The target is a DUF1798 family protein from Bacillaceae: MTEDEQKKLHLQTNKLKELNNEAYGYFKLYSEGEKAADFIETVKPFADQVKEELDEWKPLALEWIKWKKPPYLHPEQIDQMAENFEILSVTCFQKDTKRKKLTERYKSIEYTLSLILQP

The starting binder is a nanobody, numbered sequentially along its chain: QVQLVESGGGLVQAGGSLRLSCAASGYISGIVVVGWFRQAPGKEREGVAAMVLSTGTTLYADSVKGRFTISRDKGKNTVYLQMDSLKPEDTATYYCAADWEDGDFDDWDHWGQGTQVTVSS

Folding the sequences together gives this model.
Amino acid sequence: MTEDEQKKLHLQTNKLKELNNEAYGYFKLYSEGEKAADFIETVKPFADQVKEELDEWKPLALEWIKWKKPPYLHPEQIDQMAENFEILSVTCFQKDTKRKKLTERYKSIEYTLSLILQP
Amino acid sequence: QVQLVESGGGLVQAGGSLRLSCAASGYISGIVVVGWFRQAPGKEREGVAAMVLSTGTTLYADSVKGRFTISRDKGKNTVYLQMDSLKPEDTATYYCAADWEDGDFDDWDHWGQGTQVTVSS
Repeated sequence: MTEDEQKKLHLQTNKLKELNNEAYGYFKLYSEGEKAADFIETVKPFADQVKEELDEWKPLALEWIKWKKPPYLHPEQIDQMAENFEILSVTCFQKDTKRKKLTERYKSIEYTLSLILQP
Repeated sequence: QVQLVESGGGLVQAGGSLRLSCAASGYISGIVVVGWFRQAPGKEREGVAAMVLSTGTTLYADSVKGRFTISRDKGKNTVYLQMDSLKPEDTATYYCAADWEDGDFDDWDHWGQGTQVTVSS
């Protein structure tokens, strides 16, 4: 894995950390009240952004695992995190969802991303 | 112990501006999100703006986008809500809230007492 590819992976991983925090922020922001986030102007653009970033990041993350072979991170965790993140990117706007489950997704995503950023 | 104290509310004409402050004192280490909420009489409390402190990411309810700006002064442990182009519909009691990384993720961990904003037509 080239040095340029490693730098790109770190930039993309940090961007995903930002999006995860943004999802958590949306969850907290919409946690009270009757008004829902606008689907066209807020929910869909955010979910699309998360999916696009995951699609670009995932091949490099899987290549990094194959190259570095970290004992603490396996390819199935990458796939699981990506699926959880896509779910989170929509459900973070929902009021009546299981909030404990949503915060567990946030924490799991943060943990997985932090493992890639470790030296 | 933590305390959140809102200030800066008042009476303003439609189209005017106000700046709310939320000063935090006590144990503030570990706060991950700060938010502004509002409650009009007879309505449920609703989210207005939030900031993720680790990145400075700002988020807004659709009804206030482009008019309200959340910001912070890290040196003073204070978060602000700049409210421009105010409408009568913005009339409410405004609350700040904070969430800790090791707190109850289902709810906001701490709330201020609120400050009144009244926008006349």

All structures and effects on binding described here are computed predictions, not laboratory measurements.

Consider D106K, in the binder's CDR3 loop, which tends to leave predicted binding alone. Asp106 rests against target Arg99 and hydrogen-bonds with it and with the backbone of target Lys100. Lys106 trades these contacts for a backbone hydrogen bond to target Lys28, which may compensate. The starting design remains the baseline, the best design so far and the one each round builds on.

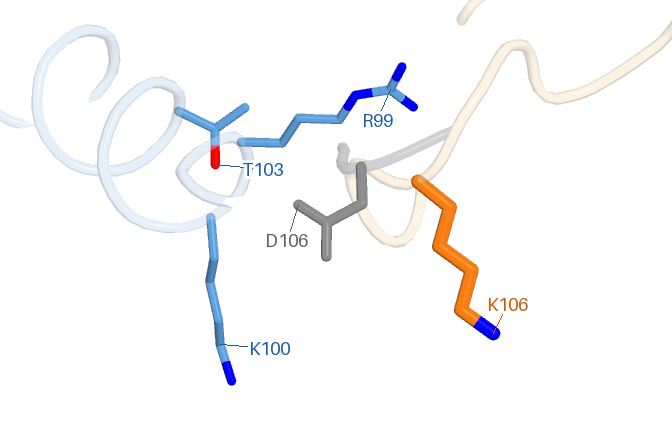
D106K, with the old side chain in gray, the new one in orange, and target Arg99, Lys100 and Thr103 in blue. Throughout, dashed lines are the polar contacts of just the one model drawn; the text follows the consensus of the predictions, so the two can differ.

The modelled interface after D104T, also in CDR3, is plausibly as stable as before. Neither Asp104 nor Thr104 keeps a steady contact with the target, so removing the charge seems to cost little here. Binder Asp62 newly leans on target Asp38, but the change is not kept.

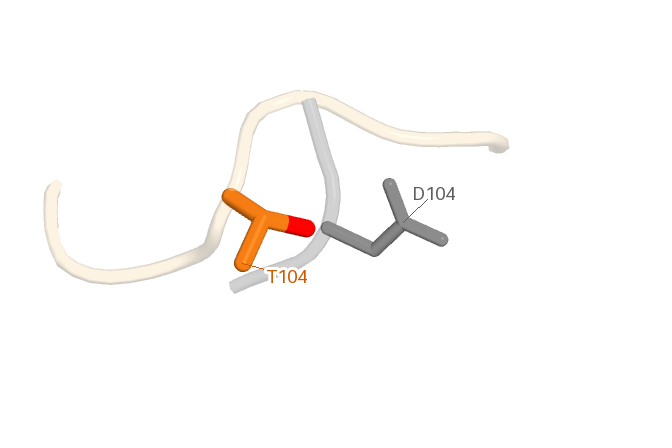
D104T, with no target residue near enough to draw.

When D106F is introduced into the baseline, predicted binding is essentially unchanged. Phe106 lies against target Arg99 and Lys100 without the hydrogen bonds that aspartate makes. Acidic, basic and aromatic residues all fare alike at this position, suggesting that it demands no particular chemistry. Asp106 stays.

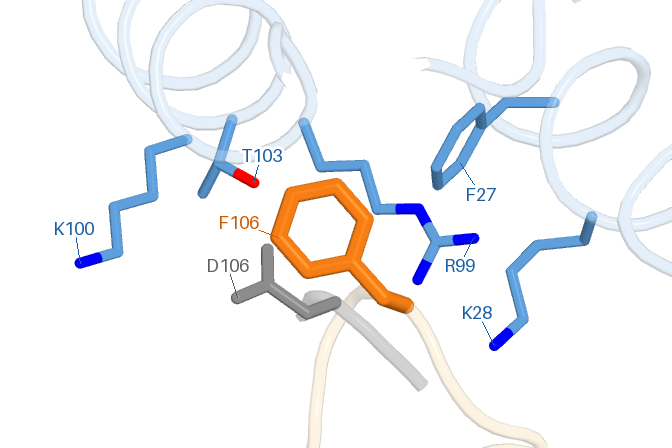
D106F among target Phe27, Lys28, Arg99, Lys100 and Thr103.

Here is the call for L59I with D107I: predicted binding is flat. In CDR2, Ile59 keeps leucine's contacts with target Glu22, Gly25 and Tyr26 and adds Leu29. In CDR3, Ile107 gives up a salt bridge to target Arg99 but nestles against that residue and target Phe27, Lys28 and Ser31. The bridge from binder Arg45 to target Glu32 also disappears. New packing may offset the lost charge pairs, and neither change is kept.

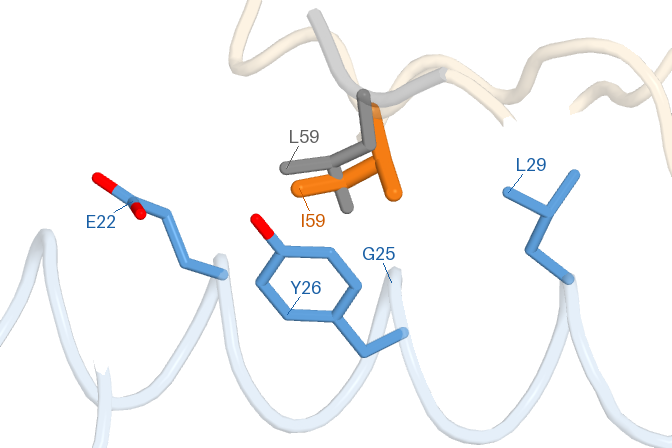
L59I beside target Glu22, Gly25, Tyr26 and Leu29.

Consider S54T, in CDR2, which is expected to make little difference to binding. Ser54 hydrogen-bonds to target Asn21, whereas Thr54, though it also has a hydroxyl, only grazes it. That bond apparently contributes little, and the baseline stands.

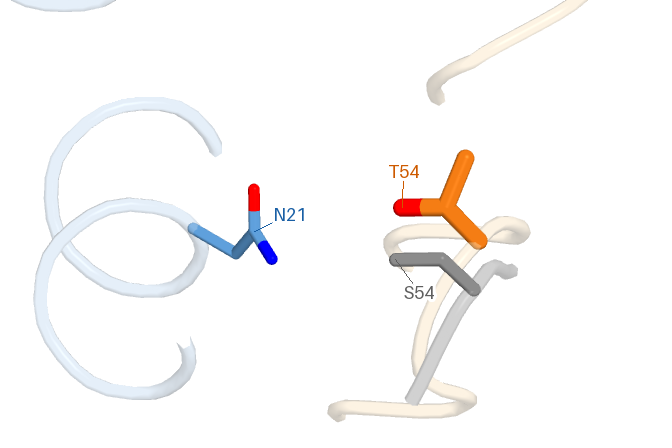
S54T next to target Asn21.

The modelled interface after V52K is plausibly far less stable. Val52, in CDR2, sits against target Asn21. With lysine, the binder cannot be placed reliably on the target, so there are no new contacts to interpret. One possibility is that a long, charged side chain is costly in a spot partly shielded from water. The change is dropped.

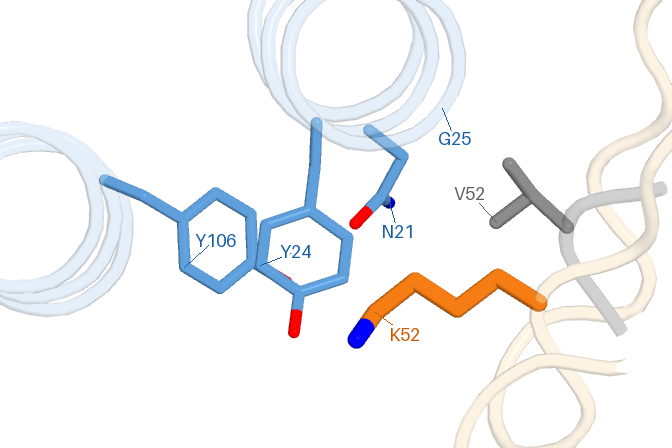
V52K with target Asn21, Tyr24, Gly25 and Tyr106.

When V52L is introduced into the baseline, predicted binding improves. Leu52 touches target Asn21 just as valine does, and binder Ala50 loses contact with target Leu29, so the contacts alone do not explain the gain. Leucine may fill the space better while staying nonpolar. V52L joins the baseline.

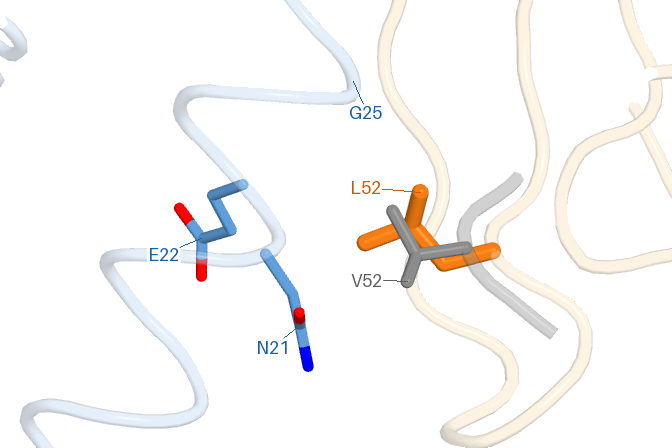
V52L with target Asn21, Glu22 and Gly25.

Here is the call for L52D with L59F: predicted binding is sharply down. Asp52 hardly reaches target Asn21, leucine's packing partner. Phe59 retains target Gly25 and Tyr26 and adds Glu22, while binder Thr57 loses that same glutamate. A short acid at position 52 is a likely liability, but the bulky ring could also be responsible. Both changes are discarded.

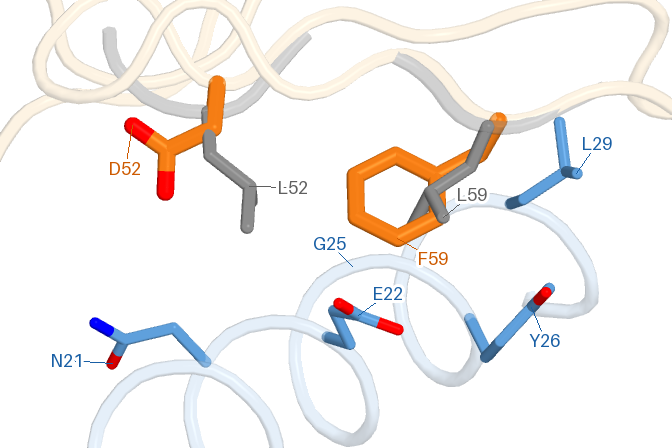
L52D and L59F facing target Asn21, Glu22, Gly25, Tyr26 and Leu29.

Consider F105L, in CDR3, which tends to leave computed binding where it is. In the current baseline, Phe105 has no persistent partner. Leu105 settles against target Tyr24, Thr103 and Lys107 and makes a backbone hydrogen bond to target Lys28. These added contacts do not explain the flat result, a reminder that touching more of the target need not help. Phe105 stays.

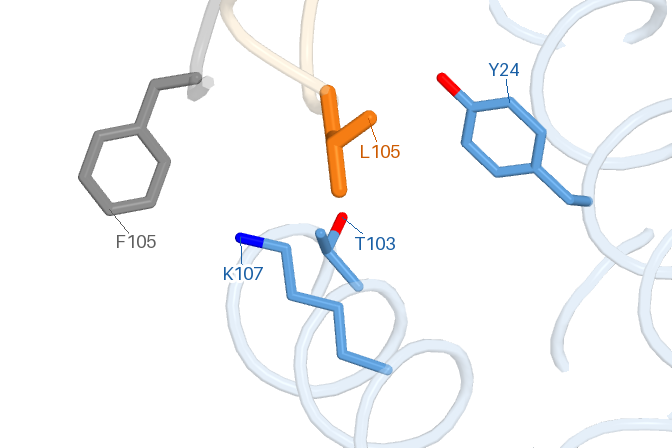
F105L near target Tyr24, Thr103 and Lys107, with the old binder laid onto the new pose.

After D99I, the predicted interface is plausibly much less stable. Asp99, in CDR3, hydrogen-bonds to target Tyr24 and forms a salt bridge with target Lys28. Isoleucine still touches the lysine but can supply neither polar interaction. Other links go too, including binder Val33 with target Tyr24 and binder Arg45 with target Glu32. The carboxylate seems to anchor the surrounding interface, and Asp99 is retained.

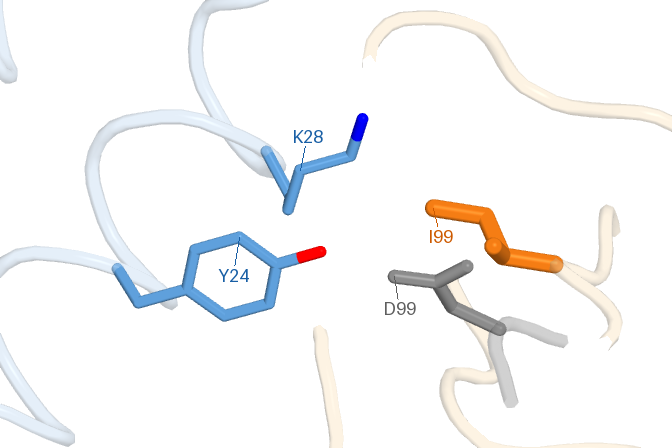
D99I beside target Tyr24 and Lys28.

When V33L is introduced into CDR1 of the baseline, modelled binding improves. Val33 contacts target Tyr24, while Leu33 lies against target Gly25 and Lys28. Glycine leaves room on a helix surface, which the longer leucine may fill. Although binder Asp99 loses its close packing with target Lys28, V33L is carried forward alongside V52L.

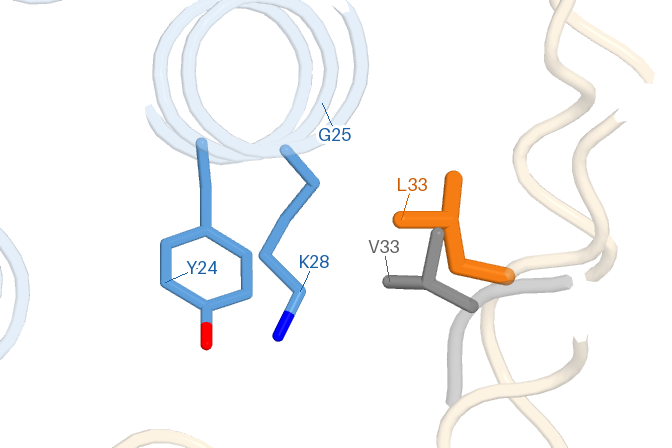
V33L with target Tyr24, Gly25 and Lys28.

Here is the call for D104S: expected binding is flat. Asp104 has no lasting contact in this baseline, and Ser104 gains a backbone hydrogen bond to target Lys28. Such a bond may merely replace one made with water. Like threonine earlier, serine is not adopted.

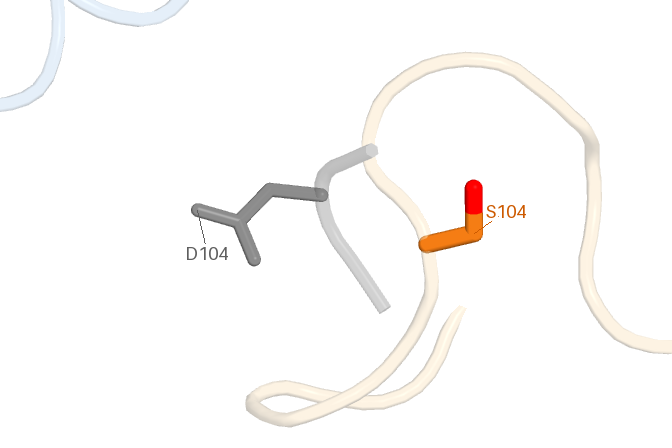
D104S, with the old binder laid onto the new pose and no target residue close enough to show.

Consider E101L, in CDR3, which tends to worsen predicted binding greatly. Glu101 makes no steady contact with the target, yet the leucine variant yields no trustworthy bound arrangement. The contacts cannot account for this, though the glutamate might support the loop's shape or its overall negative charge. Glu101 stays.

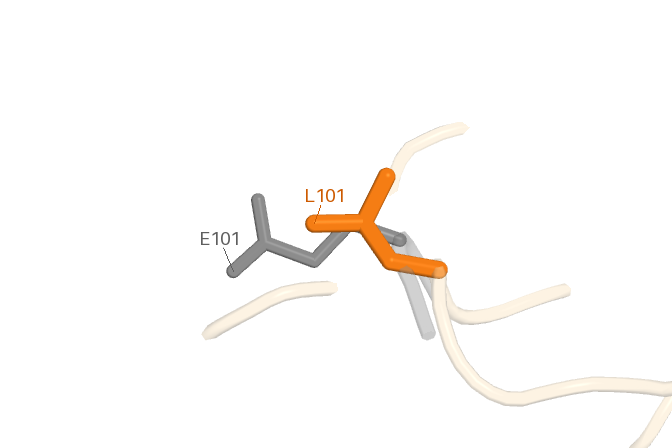
E101L laid onto the earlier design's pose, with no target residue near enough to draw.

The computed interface after F105L with D107S is plausibly as stable as before. Phe105 now touches target Thr103, and Leu105 extends this to target Tyr24 and Lys107. Ser107 exchanges the salt bridge with target Arg99 for a backbone hydrogen bond to target Lys28. That bridge again looks dispensable, although a second change could be masking its loss in both cases. The baseline is unchanged.

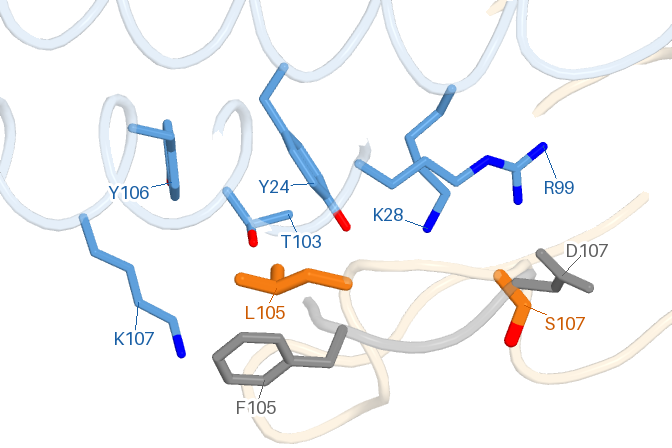
F105L and D107S among target Tyr24, Lys28, Arg99, Thr103, Tyr106 and Lys107.

When V32F and W100E are introduced together, predicted binding improves. In CDR1, Val32 has no regular partner, whereas the larger Phe32 reaches target Asn21 and Tyr24. In CDR3, Trp100 likewise has none, and Glu100 only brushes target Tyr24. Elsewhere, binder Asp62 gains hydrogen bonding to target Tyr30 and binder Phe105 meets target Leu88, while binder Glu44 loses a salt bridge to target Lys95. The new aromatic packing is an attractive explanation, but neither change is tested alone. Both enter the baseline.

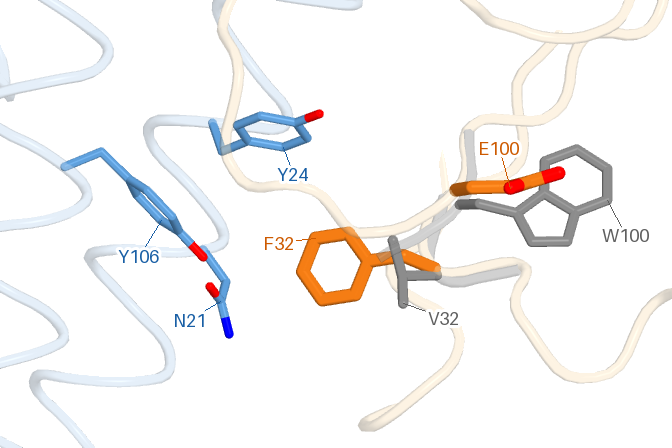
V32F and W100E with target Asn21, Tyr24 and Tyr106.

Here is the call for L52A: modelled binding is far down. Leu52 now spans target Asn21 and Glu22, and alanine keeps hold of neither. Binder Thr55 also loses target Glu18. Because alanine adds no charge, this round suggests that reach matters at position 52 in its own right. Leucine is retained.

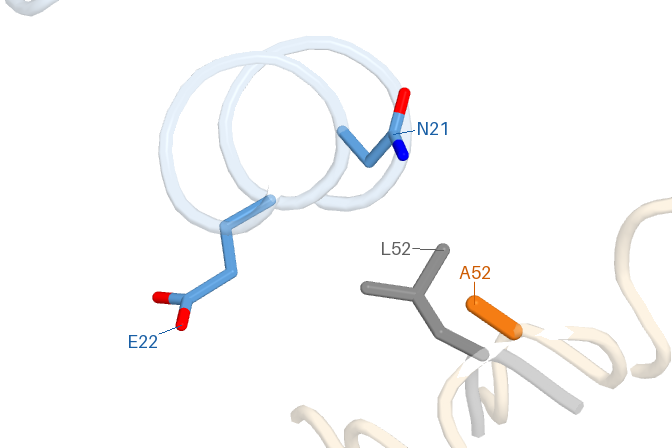
L52A opposite target Asn21 and Glu22.

The predicted interface after L59Q with G103D is plausibly far less stable. Gln59 keeps leucine's contacts with target Gly25 and Tyr26 and hydrogen-bonds to the backbone of target Glu22. In CDR3, Gly103 skims target Tyr24, Thr103, Tyr106 and Lys107, whereas Asp103 forms a salt bridge with that lysine. Meanwhile, binder Asp62 loses its hydrogen bonding to target Tyr30. Burying a polar amide or stiffening the loop may cost more than the new bonds repay, but the two effects cannot be separated. Neither change is kept.

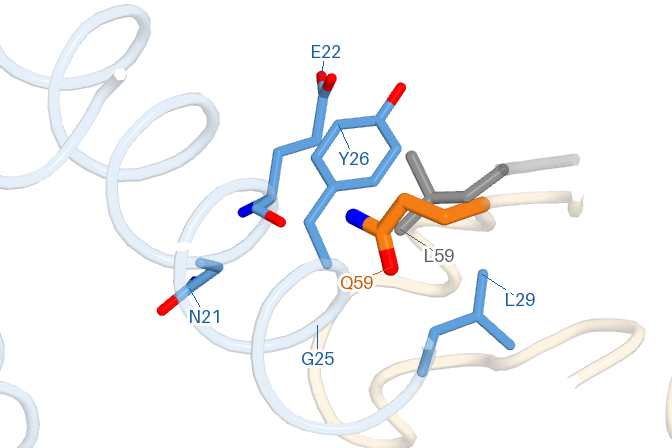
L59Q beside target Asn21, Glu22, Gly25, Tyr26 and Leu29.

When L52H and D102E are introduced into the baseline, computed binding is greatly weakened. His52 touches and hydrogen-bonds to target Asn21 but lacks leucine's contact with target Glu22. In CDR3, Glu102 loses the backbone hydrogen bond that Asp102 makes to target Lys107. Binder Phe32 and Thr55 also part from target Asn21 and Glu18, respectively. The result fits a preference for an aliphatic residue at position 52, though D102E may share the blame. Both are dropped.

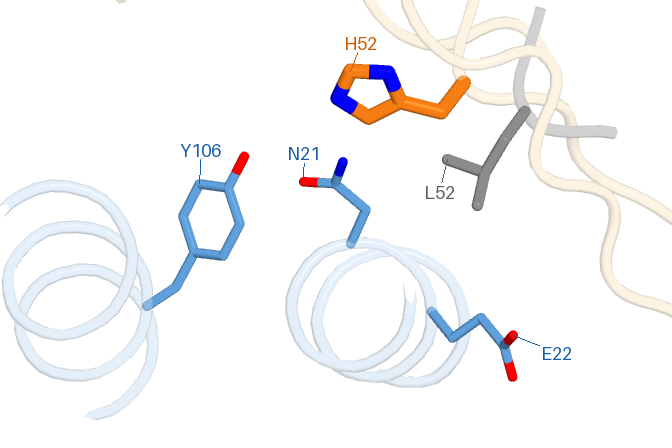
L52H with target Asn21, Glu22 and Tyr106.

The best design overall carries V32F, V33L, V52L and W100E, and is predicted to bind far better than the start, with a confidently modelled interface: QVQLVESGGGLVQAGGSLRLSCAASGYISGIFLVGWFRQAPGKEREGVAAMLLSTGTTLYADSVKGRFTISRDKGKNTVYLQMDSLKPEDTATYYCAADEEDGDFDDWDHWGQGTQVTVSS

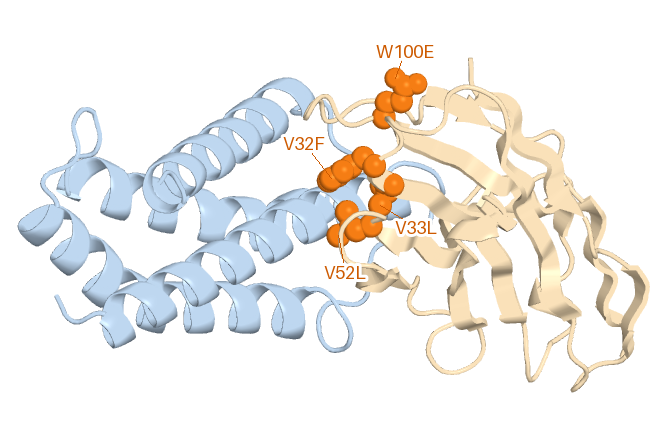
The whole final complex, with the target in pale blue, the binder in pale orange and the side chains that differ from the start as orange spheres.

Against this target, the predictions favor well-sized nonpolar side chains along the helix bearing Asn21, Tyr24, Gly25 and Lys28. Leucine outperforms valine at binder positions 33 and 52, and Phe32 is favored in combination with Glu100. Binder Leu59 covers target Gly25 and Tyr26. Isoleucine appears acceptable there, while phenylalanine and glutamine occur only in pairs of changes that fare much worse.

Beside this packing, the predictions favor keeping binder Asp99, whose carboxylate engages target Tyr24 and Lys28, and binder Glu101, despite its lack of direct contact. The framework adds polar links that no round changes directly: binder Arg45 with target Glu32, and binder Asp62 and Lys65 with target Thr42. Binder positions 54 and 104 to 107 tolerate the substitutions tried, although those rounds precede the final design, in which Phe105 lies among target Tyr24, Phe27, Leu88, Leu102, Thr103 and Tyr106.

The predictions argue against a tiny or charged residue at binder position 52 and against swapping the acids at 99 or 101 for aliphatic residues. They also advise caution at positions 102 and 103, and give no support to adding a hydrogen bond or salt bridge for its own sake.